# Shaping a nanobody against a Burkholderiales transcriptional regulator

The target, a transcriptional regulator from Burkholderiales or one domain of it: MTHPPIPEDLRRFVLTSVPSVPFLEALLLLRADPTQQWESAMLASRLYIRERVAGQLLSDLCKAGIAQPCDPPAAHCYRYEPVSEALRERIDRLADLYGRHLVEVTHLIHSSLERQAQQFADAFRLRKDE

The starting nanobody: QVQLQESGGGLVQAGSSLRLACAATGSKFRPGTRGWYRQAPGKQRGMVAIIFASGQKNYADSVKGRFTISRDNAKNTVYLQMNSLKPEDTATYYCHALMKSESDTYYGGALYWGQGTQVTVSS

A model of the two together, with the target as the first chain:
Amino acid sequence: MTHPPIPEDLRRFVLTSVPSVPFLEALLLLRADPTQQWESAMLASRLYIRERVAGQLLSDLCKAGIAQPCDPPAAHCYRYEPVSEALRERIDRLADLYGRHLVEVTHLIHSSLERQAQQFADAFRLRKDE
Amino acid sequence: QVQLQESGGGLVQAGSSLRLACAATGSKFRPGTRGWYRQAPGKQRGMVAIIFASGQKNYADSVKGRFTISRDNAKNTVYLQMNSLKPEDTATYYCHALMKSESDTYYGGALYWGQGTQVTVSS
């Protein structure tokens, strides 16, 4: 069976909105239980990452409109609530794609990281023409 | 350093069952997404089963209802129970894991593969 390429809109979504594999894994974990309220320590335990990294992931999920602060609000507490139905549907399609084409999605994310690293190196003005 | 070790392969007759295991060693790694891919000679490597950190599971259409993926977090091991085996299931089976580095950065996470275990199903 011939696998179609990653749909262009999902490719753009990954390249613009999914900065890393840990971000995607956190997103999918929250999505799997939308009523669960996630604090940094809880996410860190489930993903086996440092609590500070988990807090940053939750904060960034919120800034991306994928998660919302808990109700009532608490520091570093978030739940899955995409800000629009269009975003929710795009996330649902990405989750399905990832479940069928994990290697391709992971590669796409890593290629974006490589470009970001190159842009950073280029911007440093630390290149030596010596 | 994390290593993935597959076991449980072998030569069996059609209709038989096998249980593959994939242990992750080398750190206190806690799994994110884990799964199994397979590759027969001359074929493209294909997804068999994936289990997400949430516990949700996904299967290739060709194995649904016959194969079951599961995990044992205490042993840091993922399993593939393969029932009603067919000759077309003959392949090298590779496990994979989405691994965090020991530094646990925001940008960490790499896809690691085991060395593979052979499953041969005779008619």

The site is largely helical. Target Y98, G99, L102 and V103 form a patch shared by the binder's CDRs and framework. CDR3 also reaches target P19, S20, Q56, L57 and D60, while CDR1 and CDR2 approach target E25, R46 and Y48. Numbering is sequential along each chain and follows no antibody scheme.

Every structure and outcome here is a prediction from a modelled interface, not a measurement. Each mutant is compared with the template, the best design so far.

## K28G

Does CDR1 need this lysine? The replacement is predicted to be neutral, and the template stays. Neither lysine nor glycine makes lasting contact with the target, which plausibly explains the indifference.

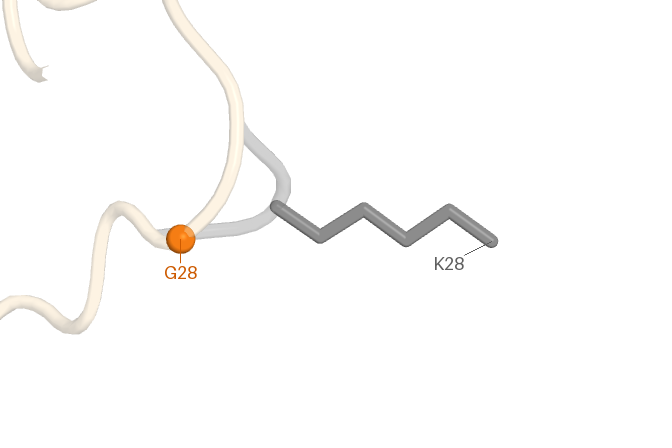
K28G, with the old binder overlaid on the new pose and no target residue near enough to draw; close-ups show old side chains gray, new ones orange and target residues blue. The close-ups each come from a single predicted structure, whose polar contacts are dashed; the discussion ignores those that don't recur across predictions.

## T105F

What happens when a CDR3 threonine becomes phenylalanine? The mutant is expected to be a far weaker binder. Threonine grazes target P22, R50 and V53, whereas the ring finds no stable partner. Next door, binder Y106 loses its packing against target P19 and Q56 and its backbone hydrogen bond to S20, suggesting that the bulk displaces the loop.

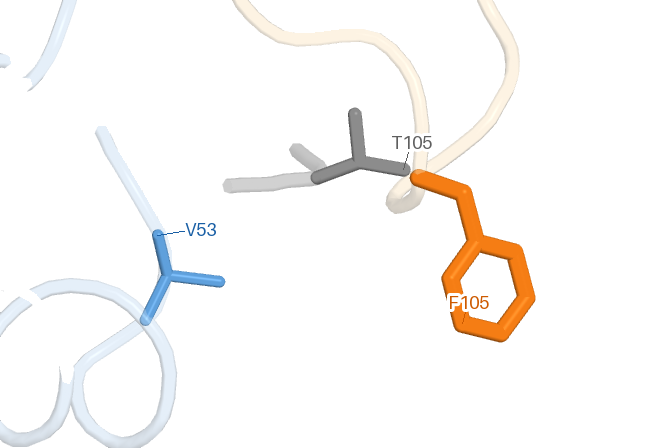
T105F beside target V53.

## K100W

How does tryptophan fare in place of this CDR3 lysine? It underperforms in silico. Lysine rests against target I49; tryptophan covers target V21, P22 and E25 and hydrogen-bonds to the L47 backbone. Binder P31 also gains target Y48, and binder E102 forms a salt bridge and backbone hydrogen bond with target R50. But binder Y106 loses its packing against target P19 and L57 and its bond to S20, which may outweigh those gains.

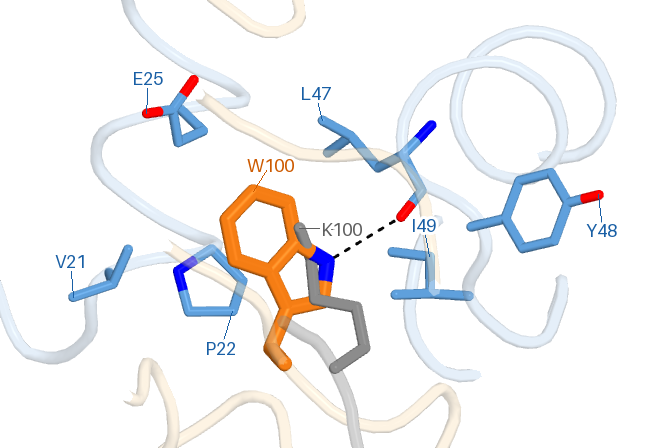
K100W with target V21, P22, E25, L47, Y48 and I49.

## G108M

Can a CDR3 glycine take on a long, flexible side chain? The predicted effect is negative. Glycine brushes target V21 and P22, and methionine adds only a glancing touch on H110. Meanwhile binder K100 leaves target I49, and binder Y106 loses target P19 and the S20 hydrogen bond. The loop may need glycine's small size or backbone freedom.

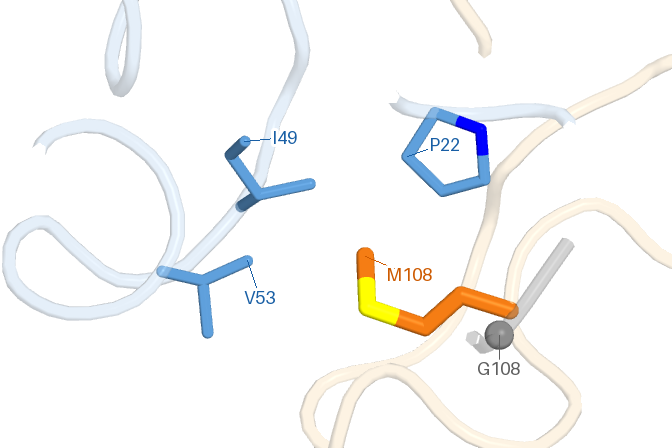
G108M near target P22, I49 and V53.

## D104K

What does reversing a charge in CDR3 do? This mutant is far inferior by the score. Aspartate lies against target I49 and R50, while lysine holds on to nothing, perhaps because the arginine repels it. Binder Y106 picks up target H110 but gives up P19, Q56 and the bond to S20.

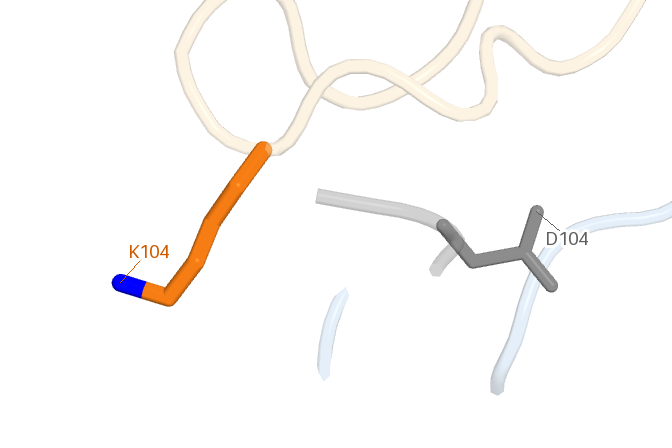
D104K, with the old binder overlaid on the new pose and no target residue within drawing range.

## A53T

Would a branched, polar side chain suit this CDR2 position? The replacement is predicted to be deleterious. Threonine keeps alanine's backbone hydrogen bond to target R46 and adds a hydrogen bond to target E25, but binder K100 loses target I49. The new bond may not repay the cost of stripping water from the hydroxyl.

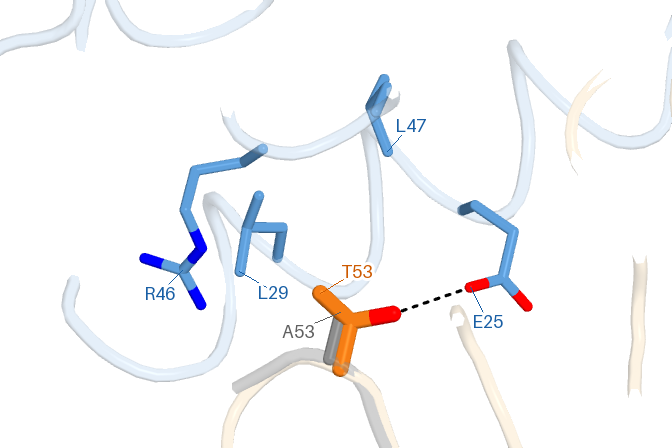
A53T among target E25, L29, R46 and L47.

## S103D

What about adding a negative charge to CDR3? Weaker binding is expected. Serine only skims target R50, and aspartate, despite its complementary charge, settles on no target residue. Binder Y106 loses its hydrogen bonds to target S20 and D60 and its packing against Q56, so the harm seems to travel through the loop.

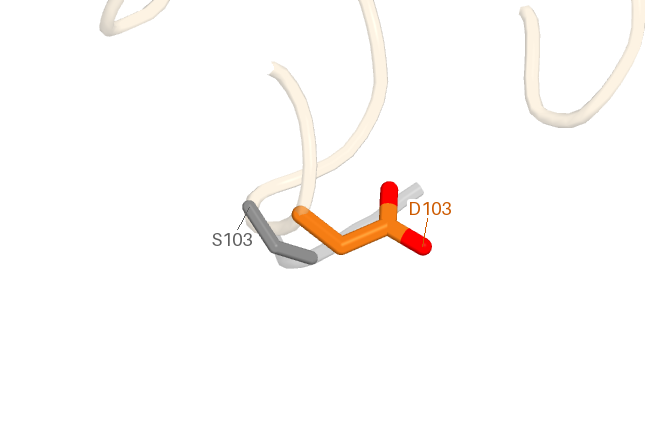
S103D, with no target residue near enough to show.

## A53G

Suppose the CDR2 alanine loses its methyl group: what follows? The mutant underperforms the template in silico. The backbone bond to target R46 survives, and binder T33 and F52 gain target Y98 and L28 respectively, while binder K100 parts from target I49. Glycine may leave CDR2 too flexible or this spot underfilled.

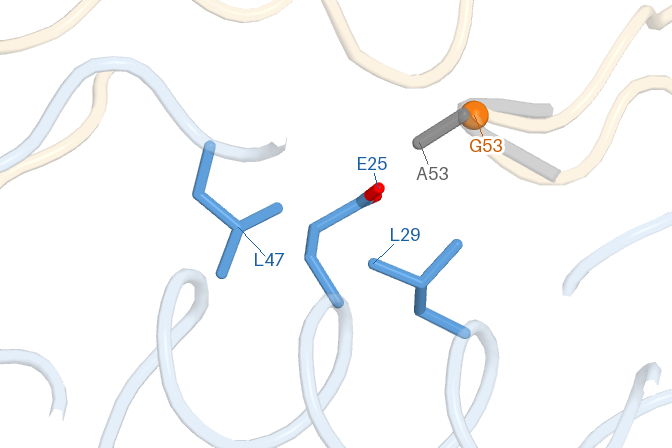
A53G with target E25, L29 and L47.

## Y106L

Can leucine stand in for this CDR3 tyrosine? The predicted effect is negative. Tyrosine lies against target P19, S20, Q56, L57 and D60, hydrogen-bonding to D60 and, through the backbone, to S20. Leucine sustains none of this. Hydrophobicity alone apparently cannot replace a broad ring tipped with a hydroxyl.

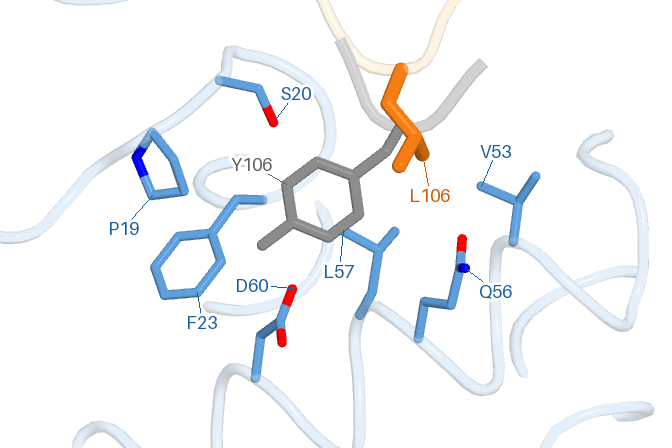
Y106L with target P19, S20, F23, V53, Q56, L57 and D60.

## A53V

How does valine compare with the CDR2 alanine? It outperforms alanine in silico, and this mutant becomes the template. The backbone bond to target R46 remains, and the side chain now nestles against target L29 and L47. Valine has nearly threonine's shape, with a methyl for the hydroxyl, so these leucines seem to favor a compact, nonpolar partner.

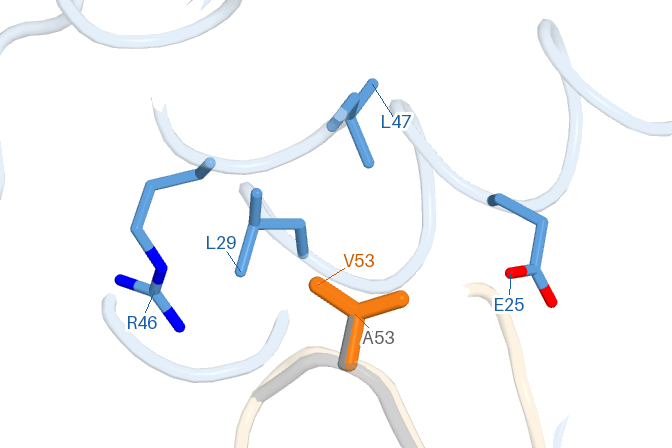
A53V among target E25, L29, R46 and L47.

## R34S

What comes of shrinking a CDR1 arginine to serine? The mutant is expected to be a stronger binder, so R34S joins A53V in the template. Neither residue steadily engages the target, and binder T33 even loses a backbone hydrogen bond to target E25. The contacts do not explain this gain.

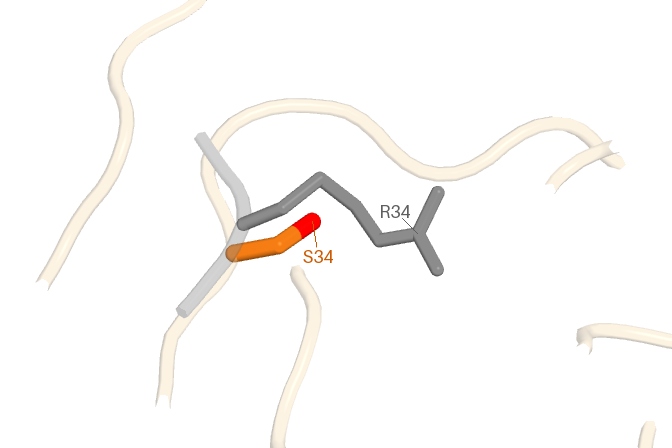
R34S, with no target residue close enough to appear.

## S54T

Does one more methyl group in CDR2 matter? It is predicted to be strongly deleterious. Serine lightly touches target L29, A32 and R46; threonine presses against L28, L29 and A32. Binder V53 trades target L47 for E25, with which binder K100 gains a salt bridge. The added bulk may push the valine out of its hydrophobic seat.

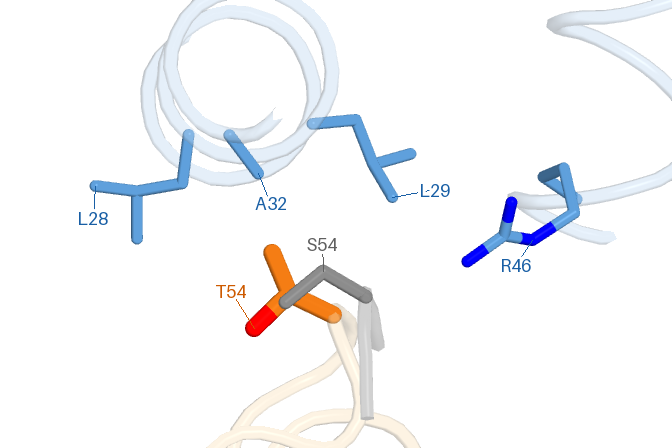
S54T beside target L28, L29, A32 and R46.

## F52W

What would a larger aromatic ring do in CDR2? The score is about level, so the template keeps phenylalanine. Tryptophan retains target Y98 and G99 and adds L28 and A95, while binder T33 gains target Y98. However, binder N58 exchanges its hydrogen bond to the target G99 backbone for simple packing. Gains and losses may cancel.

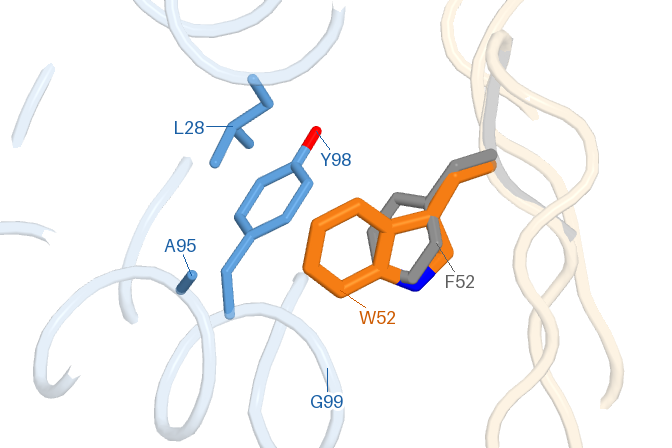
F52W with target L28, A95, Y98 and G99.

## V53Y

And if the CDR2 valine grows into tyrosine? The mutant is inferior by the score. Tyrosine keeps target L47 and the backbone bond to R46 but lies against E25 instead of L29, and binder T33 loses target L102. Alongside glycine, alanine and threonine, this suggests a position best filled by modest, wholly nonpolar bulk.

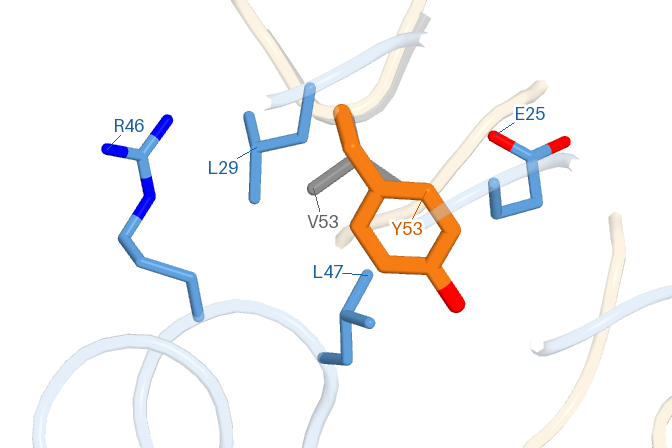
Binder V53Y among target E25, L29, R46 and L47.

## G108D

How does aspartate do at this CDR3 glycine? It underperforms in silico. In place of faint contacts with target V21 and P22 comes a backbone hydrogen bond to target H110, and binder D104 gains packing against target R50. Yet binder Y106 loses target P19, Q56 and the S20 bond. As with methionine, a side chain here appears to distort the loop.

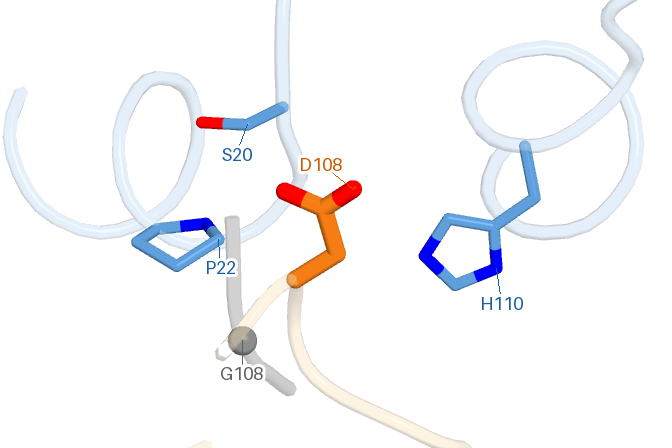
G108D near target S20, P22 and H110.

## I50V

Can this CDR2 isoleucine spare a carbon? The predicted effect is neutral, and the template is unchanged. Isoleucine sits against target G99 and L102, which valine scarcely reaches, so that close fit seems to contribute little.

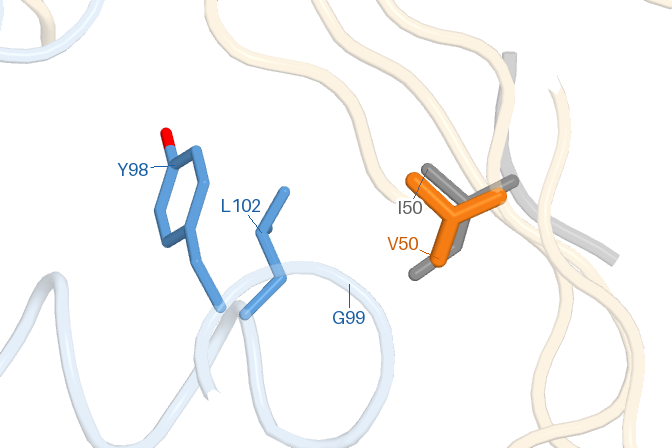
I50V beside target Y98, G99 and L102.

## L111M

What if a CDR3 leucine becomes unbranched methionine? The mutant is expected to bind more weakly. Methionine keeps target L102 but swaps V103 for T106. Binder H96 picks up target V103, while binder G109 loses its backbone hydrogen bond to target H110. Leucine's shape may help hold this stretch in place.

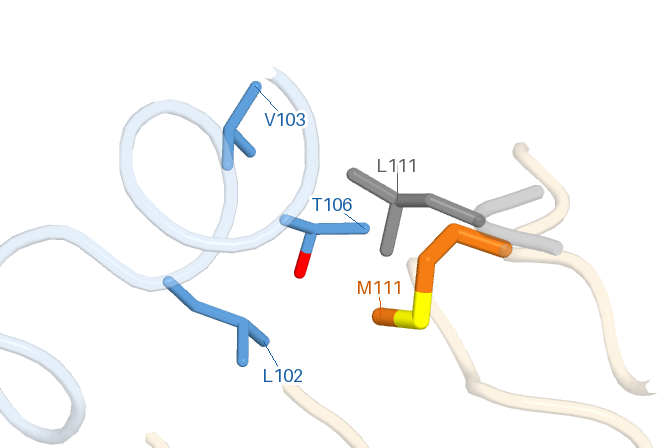
L111M with target L102, V103 and T106.

## What this target wants

The best design carries A53V/R34S and far outperforms the starting nanobody in silico, with a confidently predicted interface.

Its sequence: QVQLQESGGGLVQAGSSLRLACAATGSKFRPGTSGWYRQAPGKQRGMVAIIFVSGQKNYADSVKGRFTISRDNAKNTVYLQMNSLKPEDTATYYCHALMKSESDTYYGGALYWGQGTQVTVSS

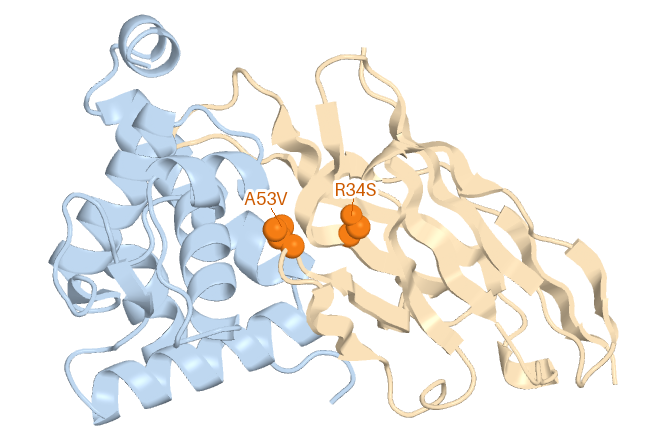
The final complex, with the target pale blue, the binder pale orange and the side chains of A53V/R34S as orange spheres.

The predictions favor tyrosine at binder position 106, spanning target P19, S20, Q56, L57 and D60. They also favor keeping the surrounding loop, including binder K100, S103, D104, T105 and G108. Every replacement tried at those positions adds bulk or alters charge, strips contacts from Y106 and underperforms.

In CDR2, they favor a compact hydrophobe, valine, at binder position 53 against target L29 and L47, with a small serine beside it at 54. Binder position 52 accepts either aromatic tried, and 50 accepts isoleucine or valine. In CDR1, serine is preferred to arginine at 34, for no reason evident in the contacts.

The hydrophobic patch at target L102 and V103 stays covered by binder T33, Y37, I50, H96, L111 and W113, with leucine preferred to methionine at 111. Above all, the predictions argue against adding contacts at the expense of existing ones: a new hydrogen bond or salt bridge is no assurance of a better design when binder Y106 or V53 loses part of its hold.